# Side-chain changes in an antibody Fv against Gly d 2.02

The target is the mite group 2 allergen Gly d 2.02 from *Glycyphagus domesticus*.

Target sequence: GKMKFKDCGKGEVTELDITDCSGDFCVIHRGKPLTLEAKFAANQDTTKATIKVLAKVAGTPIQVPGLETDGCKFVKCPIKKGDPIDFKYTTTVPAILPKVKAEVTAELVGDHGVLACGRFGRQVE

Starting Fv sequence: VH: QVQLVQSGAEVKKPGASVKVSCKASGYTDDAVYFNWVRQAPRQGLEWMGMIIINFGDTRYAQKFKDRVTMTRDTSTSTVYMELSSLRSEDTAVYYCARTVIPEDDDPIREYWGQGTLVTVSS VL: DIVMTQTPLSLSVTPGQPASISCRSSESLEEFDGDNELYWYLHKPGQPPQLLIYLASNRYSGVPDRFSGSGSGTDFTLKISRVEAEDVGVYYCMQGYEAPHTFGGGTKVEIK

Computed backbone of the complex, before any changes:
């Protein structure tokens, strides 16, 4: 469902939707599929789109291992400035993640900087 | 009661290195990190760095980042702190602490080693 | 780095009387979920530091209920309702909100 999130870009993301979640906190389950959908208008021409997912653990931002980083598998590249993007990122929650609450930063980065960025809270189970 | 055992006291000359070990009881918990904290004579507690066991990630205080390395050996439940280019001001008691990150609302669990005196003198 | 400032630098307390120690951080320690990443330790000579309070207000296992923590954001307080001889030592606050973690300068508590 629709998530509350904190912008970490320049307001590009208009909607964030995460499977079986809503509001400002999300419980996710290790080994289960999850789809994150973000809607934005492209702010640049770019040939690539790199996915970055960071979780804060013990005060430290940690890149979540085992996740796909090539955003062009989820959106048609190249992207043109002004294109409406409905970015649907499907993944299996890595089993190595500890069962803790964490702030997650999800970011998509193009040739000329951040395409989209959002922060939200989650609990792993 | 303390389940962390550190290596014994060391005497070093300036410019040398020291490697302090910290052996823990076996692991049953999902998420664990170790902190290294020292106290020099007549000084307060000083955080040196940490290692997050699940990921192997380390973070070091800026003061030490060019001289400290923290490593793990998960097969022996042991972590190590190595400090190089030793100076007289590195004379201190060095402590390791193991923190179990709780699931959900469970209480935190934290265990401290007995401390290792490192003396740096010419 | 987040700077942690403790006051007072020392306390001399009559046994049975209360004590209060203040800790201020240069940045908010509040996480997205409302928890404050603030910890209180007691360090006695010849012993490792002891955790007393975690997440600003929770007593660690085995810590007497005369110890309590309070505060949020940038301002935190440790209170000892009735100081006992075994409470002598140096008290430190520490933030776990971001690495590098940082300690306050310490507050020495003595019996007079």
């Amino acid at each position: 469902g629709k998530m509350k999130f904190k912008d970490c870009g320049k307001g590009e993301v208009t909607e964030l939707d995460i499977t079986d979640c809503s509001g400002d906190f999300c419980v996710i389950h290790r080994g289960k599929p999850l789809t994150l959908e973000a809607k934005f208008a492209a702010n640049q021409d770019t040939t690539k789109a790199t996915i970055k997912v960071l979780a804060k653990v013990a005060g430290t931002p940690i890149q979540v291992p085992g996740l796909e980083t090539d955003g062009c598998k989820f959106v048609k590249c190249p992207i043109k400035k002004g294109d409406p993007i409905d970015f649907k990122y499907t993944t299996t929650v890595p089993a190595i993640l500890p069962k803790v609450k964490a702030e997650v930063t999800a970011e998509l980065v193009g040739d000329h900087g951040v395409l989209a960025c959002g922060r939200f809270g989650r609990q792993v189970e | 009661q303390v389940q962390l055992v550190q290596s014994g006291a060391e005497v070093k000359k300036p410019g040398a290195s020291v490697k302090v070990s910290c052996k823990a009881s076996g692991y049953t918990d999902d998420a664990v990190y170790f902190n290294w904290v020292r106290q020099a004579p007549r000084q307060g507690l000083e955080w040196m760095g940490m290692i997050i066991i699940n990921f192997g990630d380390t973070r070091y205080a800026q003061k030490f980042k060019d001289r400290v390395t923290m490593t793990r050996d998960t097969s022996t439940s042991t972590v190590y702190m190595e400090l190089s280019s030793l100076r007289s001001e590195d004379t201190a008691v060095y402590y390791c602490a193991r923190t179990v990150i709780p699931e959900d609302d469970d209480p935190i669990r934290e265990y401290w080693g007995q401390g290792t005196l490192v003396t740096v003198s010419s | 780095d987040i700077v942690m400032t403790q006051t007072p630098l020392s306390l001399s307390v009559t046994p049975g009387q209360p004590a209060s120690i203040s800790c201020r951080s240069s940045e908010s320690l509040e996480e997205f979920d409302g928890d404050n990443e603030l910890y209180w330790y007691l360090h006695k000579p010849g012993q490792p530091p002891q955790l007393l309070i975690y997440l600003a207000s929770n007593r660690y296992s085995g810590v007497p209920d005369r110890f309590s923590g309070s505060g949020s954001g940038t301002d935190f307080t440790l209170k000892i309702s009735r100081v006992e001889a075994e409470d002598v030592g140096v008290y430190y606050c520490m933030q776990g909100y971001e690495a590098p973690h940082t300690f306050g300068g310490g507050t020495k508590v003595e019996i007079k």

All structures and binding outcomes described here are computed predictions, not measurements.

## Heavy-chain Tyr33Arg

Heavy-chain Tyr33 (numbering each chain sequentially) lies in CDR-H1 and rests against target Ala58. Think of Tyr33Arg as a large downgrade to predicted binding. The mutant cannot be placed reliably on the target, so its contacts are unknown, but a long, charged side chain plausibly suits this small nonpolar spot poorly. The starting design remains the incumbent, the best so far.

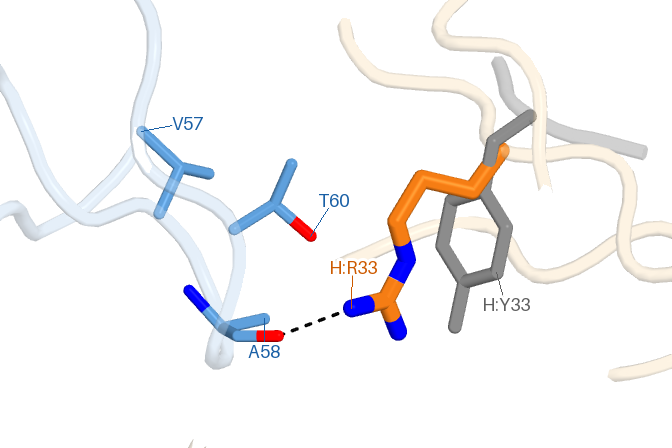
Heavy-chain Tyr33Arg, with the old side chain in gray, the new in orange, and target Val57, Ala58 and Thr60 in blue. Throughout, dashed lines are the polar contacts of just the one model drawn; only those that persist from model to model count as bonds in the text.

## Heavy-chain Tyr33Val

The same tyrosine beside target Ala58 now becomes valine. As for Tyr33Val, the binder ends up with about the same predicted affinity, and the incumbent stays. Valine only grazes Ala58, while heavy-chain Ile101 shifts onto it from target Val100. The aromatic ring therefore seems dispensable when its replacement is nonpolar.

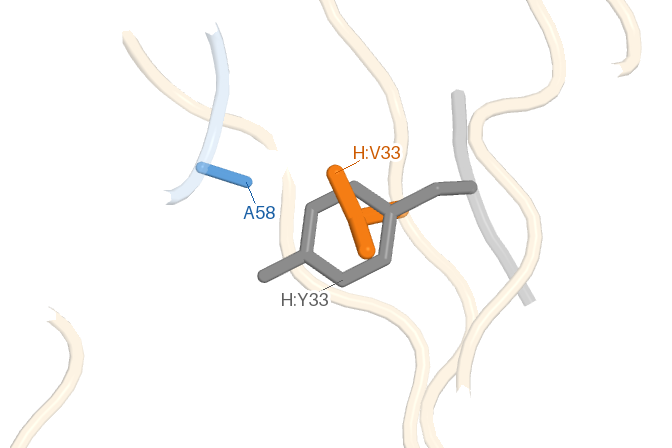
Heavy-chain Tyr33Val beside target Ala58.

## Heavy-chain Glu103Thr/light-chain Phe32Leu

Heavy-chain Glu103 in CDR-H3 lies against target Lys99, and light-chain Phe32 in CDR-L1 touches target Glu103 and Gly121. Taken as a whole, the Glu103Thr/Phe32Leu mutant is predicted to bind more tightly, and it becomes the incumbent.

Threonine meets target Val100, Lys101 and Gln123. Leucine keeps target Glu103 and reaches Lys6, Arg119 and Phe120. Heavy-chain Asp29 also gains a salt bridge to target Arg30, and heavy-chain Ala31 a backbone hydrogen bond to target Lys99. The smaller side chains may let the loops settle closer, though neither change can be credited separately.

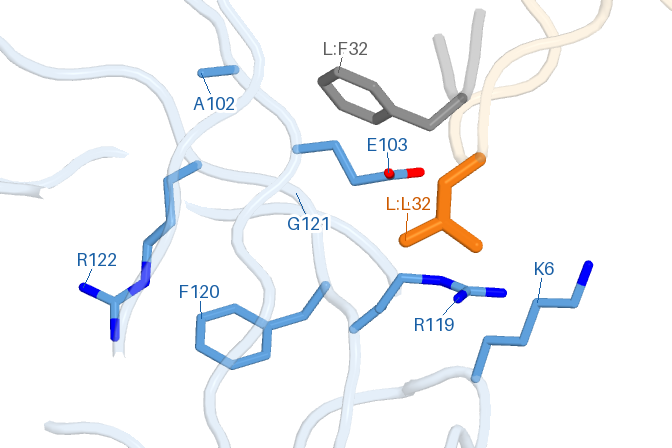
Light-chain Phe32Leu among target residues including Lys6, Glu103, Arg119 and Phe120.

## Light-chain His101Tyr

Light-chain His101 in CDR-L3 hydrogen-bonds to the backbone of target Ala58. The binder bearing His101Tyr is predicted to stick far worse than the incumbent and is set aside. No dependable bound structure emerges. The longer tyrosine may be awkward to accommodate so near the target's backbone.

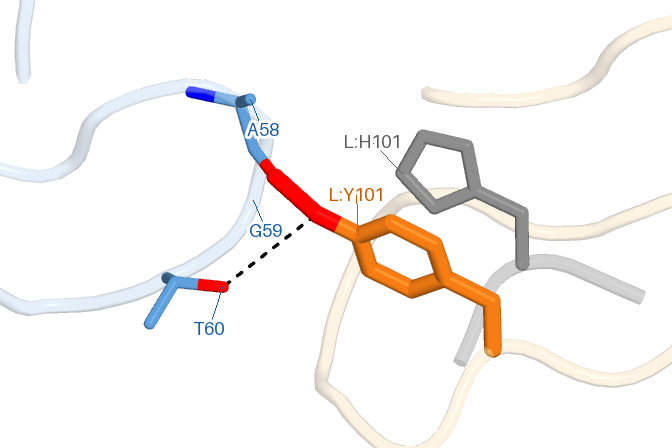
Light-chain His101Tyr with target Ala58, Gly59 and Thr60.

## Heavy-chain Asn54Val

Heavy-chain Asn54 in CDR-H2 leans on target Pro98. For the Asn54Val mutant, predicted affinity stays level, and the incumbent stands. Valine still touches Pro98, suggesting that a compact side chain serves whether polar or not. Nearby, the salt bridge to target Arg30 passes from heavy-chain Asp29 to Asp30.

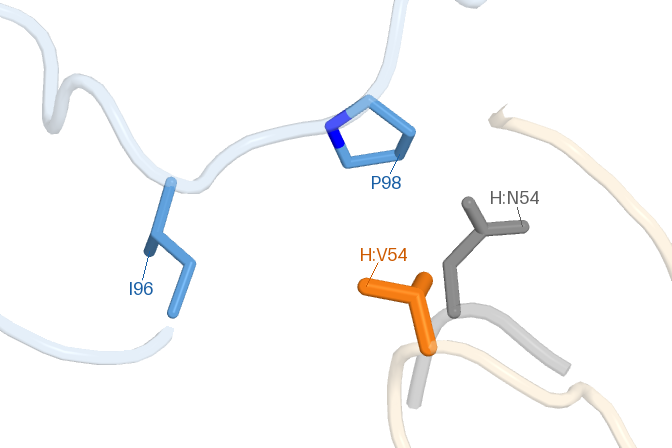
Heavy-chain Asn54Val with target Ile96 and Pro98.

## Heavy-chain Asp57Val/Ile101Leu

Heavy-chain Asp57 in CDR-H2 sits against target Ile62, while heavy-chain Ile101 in CDR-H3 skims target Val57 and Ala58. Think of Asp57Val/Ile101Leu as an upgrade to predicted binding; both changes enter the incumbent.

Valine keeps the Ile62 contact, and leucine lightly brushes target Val57, Ala58 and Val100. Heavy-chain Arg59 loses its hydrogen bond to the backbone of target Pro61, so the contacts alone do not explain the gain. One possibility is that valine avoids the cost of stripping water from a carboxylate beside Ile62, but its contribution is not isolated.

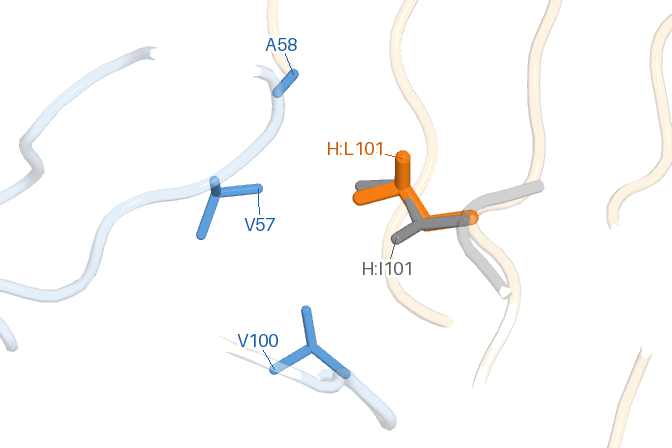
Heavy-chain Ile101Leu with target Val57, Ala58 and Val100.

## Heavy-chain Asp104Ser/light-chain Leu32Ile

Heavy-chain Asp104 in CDR-H3 forms a salt bridge with target Lys101 and a backbone hydrogen bond to Gln123. Light-chain Leu32 touches target Lys6, Glu103, Arg119 and Phe120. As for Asp104Ser/Leu32Ile, the binder is expected to bind about as well as before, and neither change is kept.

Isoleucine preserves leucine's contacts, whereas serine gives up the salt bridge and scarcely reaches Gln123. That bridge may add little, as is common for charge pairs that compete with water.

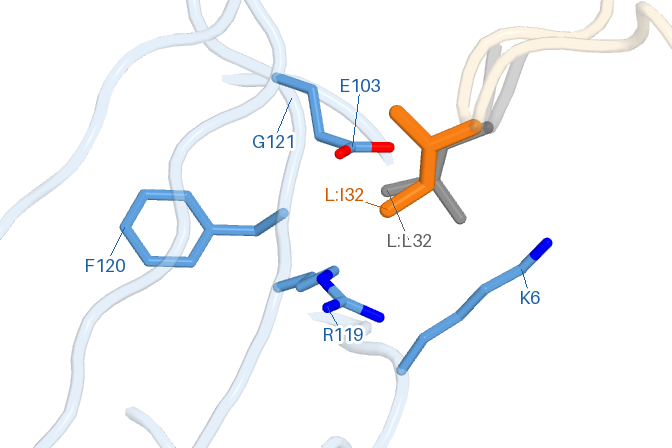
Light-chain Leu32Ile with target Lys6, Glu103, Arg119, Phe120 and Gly121.

## Light-chain Glu31His/His101Leu

Light-chain Glu31 in CDR-L1 pairs with target Lys56 but lies near the like-charged target Glu103. Light-chain His101 touches and hydrogen-bonds to target Ala58. Taken as modelled, the Glu31His/His101Leu mutant may well bind as tightly as the incumbent, which stays.

The new histidine hydrogen-bonds to target Glu103, while leucine makes only glancing contact with Ala58. Heavy-chain Asn54 and Phe55 also engage target Ile96. These gains, with reduced repulsion, may offset the lost salt bridge and hydrogen bond.

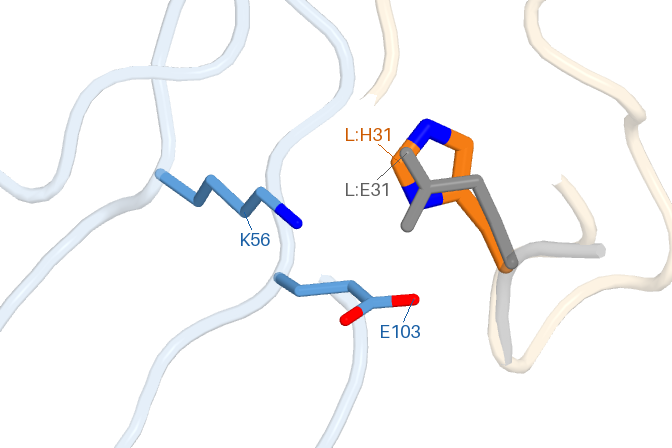
Light-chain Glu31His with target Lys56 and Glu103.

## Heavy-chain Asp105His/light-chain His101Val

Heavy-chain Asp105 in CDR-H3 sits near another negative charge, target Glu125, and light-chain His101 holds target Ala58. The binder bearing Asp105His/His101Val is predicted to stick worse than the incumbent and is dropped.

The new histidine merely brushes target Gln123 and Glu125, and valine makes no lasting contact. Losing the hold on Ala58 may outweigh any relief of repulsion, although either change could contribute.

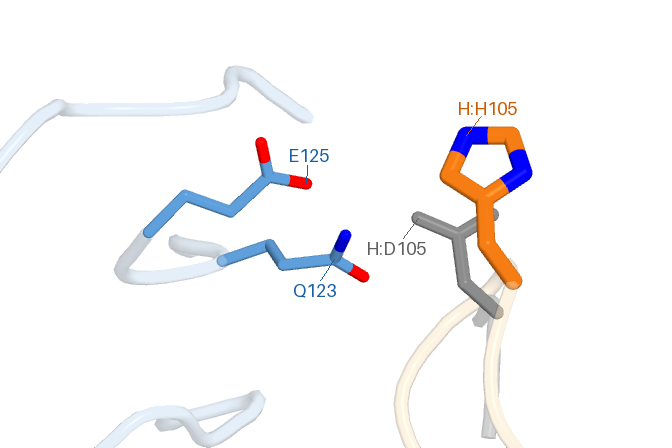
Heavy-chain Asp105His with target Gln123 and Glu125.

## Heavy-chain Thr103Leu/light-chain His101Val

Heavy-chain Thr103 touches target Lys99, Val100 and Gln123, with light-chain His101 still on target Ala58. For the Thr103Leu/His101Val mutant, predicted affinity falls, leaving the incumbent in place.

Leucine trades Gln123 for target Glu125, neighboring heavy-chain Asp104 loses its hydrogen bond to Gln123, and valine again finds no steady partner. His101Val is common to two weaker mutants, which makes the short valine a suspect, though it is not tested alone.

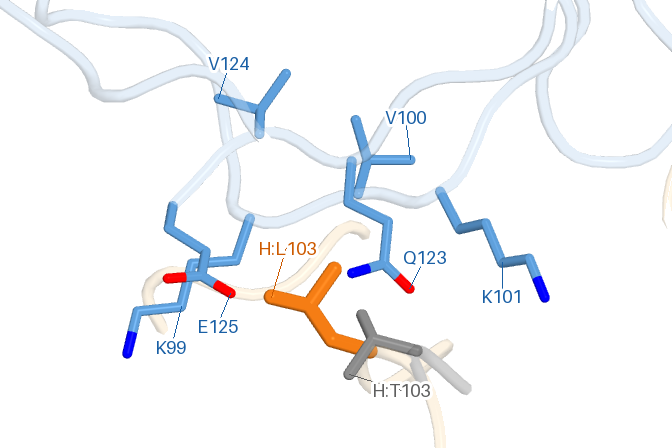
Heavy-chain Thr103Leu among target residues including Lys99, Val100, Gln123 and Glu125.

## Light-chain Glu31Gln

Light-chain Glu31, salt-bridged to target Lys56 and close to target Glu103, becomes its uncharged counterpart. Think of Glu31Gln as neutral for predicted binding; the incumbent keeps glutamate. Glutamine hydrogen-bonds to Lys56, and light-chain Leu32 gains a backbone hydrogen bond to target Glu103. Removing the charge probably gives up attraction and repulsion in similar measure.

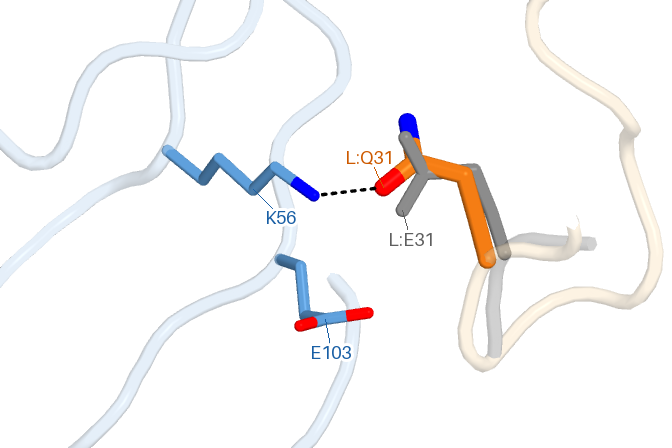
Light-chain Glu31Gln with target Lys56 and Glu103.

## Heavy-chain Asp30Gly

Heavy-chain Asp30 in CDR-H1 makes only faint contact with target Pro98 and Lys99. As for Asp30Gly, the binder ends up with slightly better predicted binding and becomes the incumbent. Glycine has the same marginal contacts, so these do not explain the gain. Extra backbone freedom may help the loop settle.

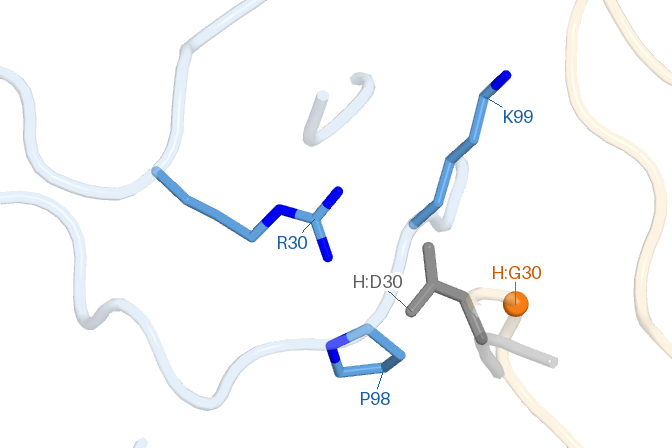
Heavy-chain Asp30Gly with target Arg30, Pro98 and Lys99.

## Heavy-chain Ile52Leu/Phe55Leu

In CDR-H2, heavy-chain Ile52 covers target Val57, Thr60 and Ile62, while heavy-chain Phe55 spans target Ile62, Pro65 and Pro98. Taken as modelled, the Ile52Leu/Phe55Leu mutant may well bind slightly less tightly than the incumbent, and it is not kept.

Heavy-chain Leu52 loses Thr60, and Leu55 retains only Pro65. Both remain hydrophobic, so shape and reach appear to matter on this patch.

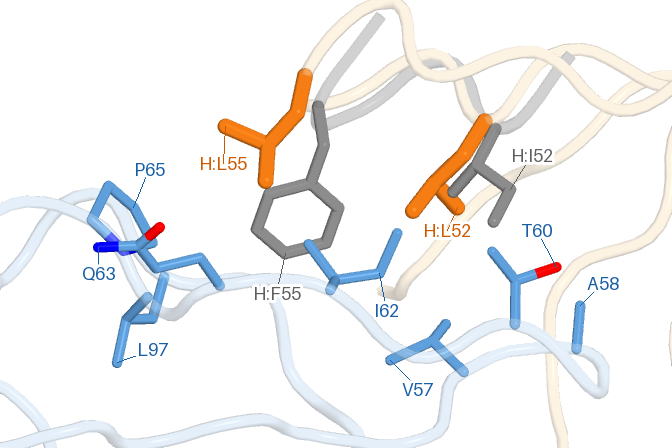
Heavy-chain Ile52Leu/Phe55Leu among target residues including Val57, Thr60, Ile62 and Pro65.

## Light-chain Tyr97Asp/His101Tyr

In CDR-L3, light-chain Tyr97 makes a backbone hydrogen bond to target Lys56, and light-chain His101 bonds to target Ala58. The binder bearing Tyr97Asp/His101Tyr is predicted to stick worse than the incumbent, which stays.

Aspartate keeps the backbone bond and adds a salt bridge to Lys56, while the new tyrosine reproduces histidine's contacts with Ala58. Light-chain Asp33 no longer rests on target Lys101, but the contacts offer little else to explain the decline. Since His101Tyr also fares poorly alone, tyrosine's bulk may carry a cost even when the hydrogen bond forms.

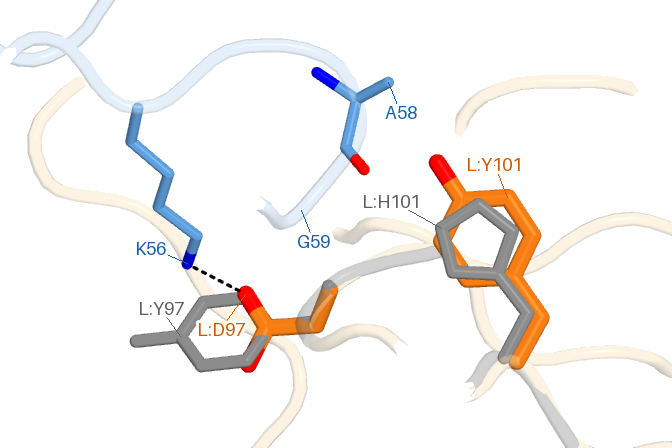
Light-chain Tyr97Asp/His101Tyr with target Lys56, Ala58 and Gly59.

## The resulting design

The best design of the series carries heavy-chain Asp30Gly/Asp57Val/Ile101Leu/Glu103Thr and light-chain Phe32Leu. It is predicted to bind far better than the starting Fv, with a confidently modelled interface.

Final sequence: VH: QVQLVQSGAEVKKPGASVKVSCKASGYTDGAVYFNWVRQAPRQGLEWMGMIIINFGVTRYAQKFKDRVTMTRDTSTSTVYMELSSLRSEDTAVYYCARTVLPTDDDPIREYWGQGTLVTVSS VL: DIVMTQTPLSLSVTPGQPASISCRSSESLEELDGDNELYWYLHKPGQPPQLLIYLASNRYSGVPDRFSGSGSGTDFTLKISRVEAEDVGVYYCMQGYEAPHTFGGGTKVEIK

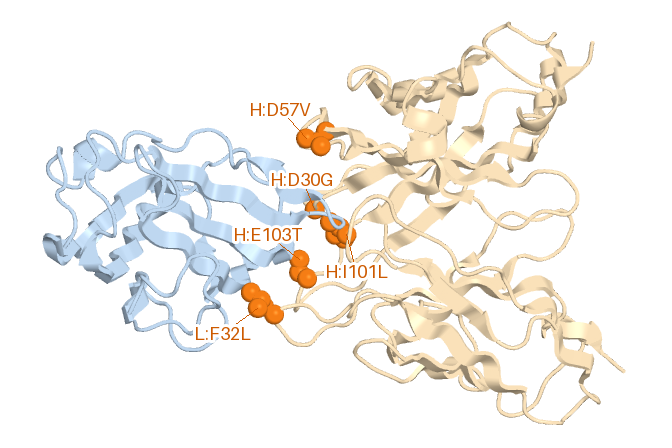
The whole final complex, with the target in pale blue, the binder in pale orange, and side chains that differ from the start as orange spheres.

## What this target wants from a binder

Over target Val57, Ile62, Pro65 and Pro98, the predictions favor well-fitted nonpolar side chains: heavy-chain Ile52, Phe55 and Val57, the last tested only together with Leu101. Beside target Ala58, heavy-chain position 33 accepts tyrosine or valine, and histidine is the best-supported choice at light-chain 101, where it bonds to the target's backbone.

Along target Lys99 to Glu103 and Arg119 to Gln123, they favor the compact pairing of heavy-chain Thr103 and light-chain Leu32. Acidic binder residues meet the target's lysines, but not every salt bridge appears essential: light-chain 31 can be a neutral hydrogen-bonding residue. Glycine at heavy-chain 30 offers a slight predicted advantage.

The predictions argue most strongly against arginine at heavy-chain 33 and tyrosine at light-chain 101. Evidence from paired changes also disfavors valine at light-chain 101 and, mildly, leucines at both heavy-chain 52 and 55.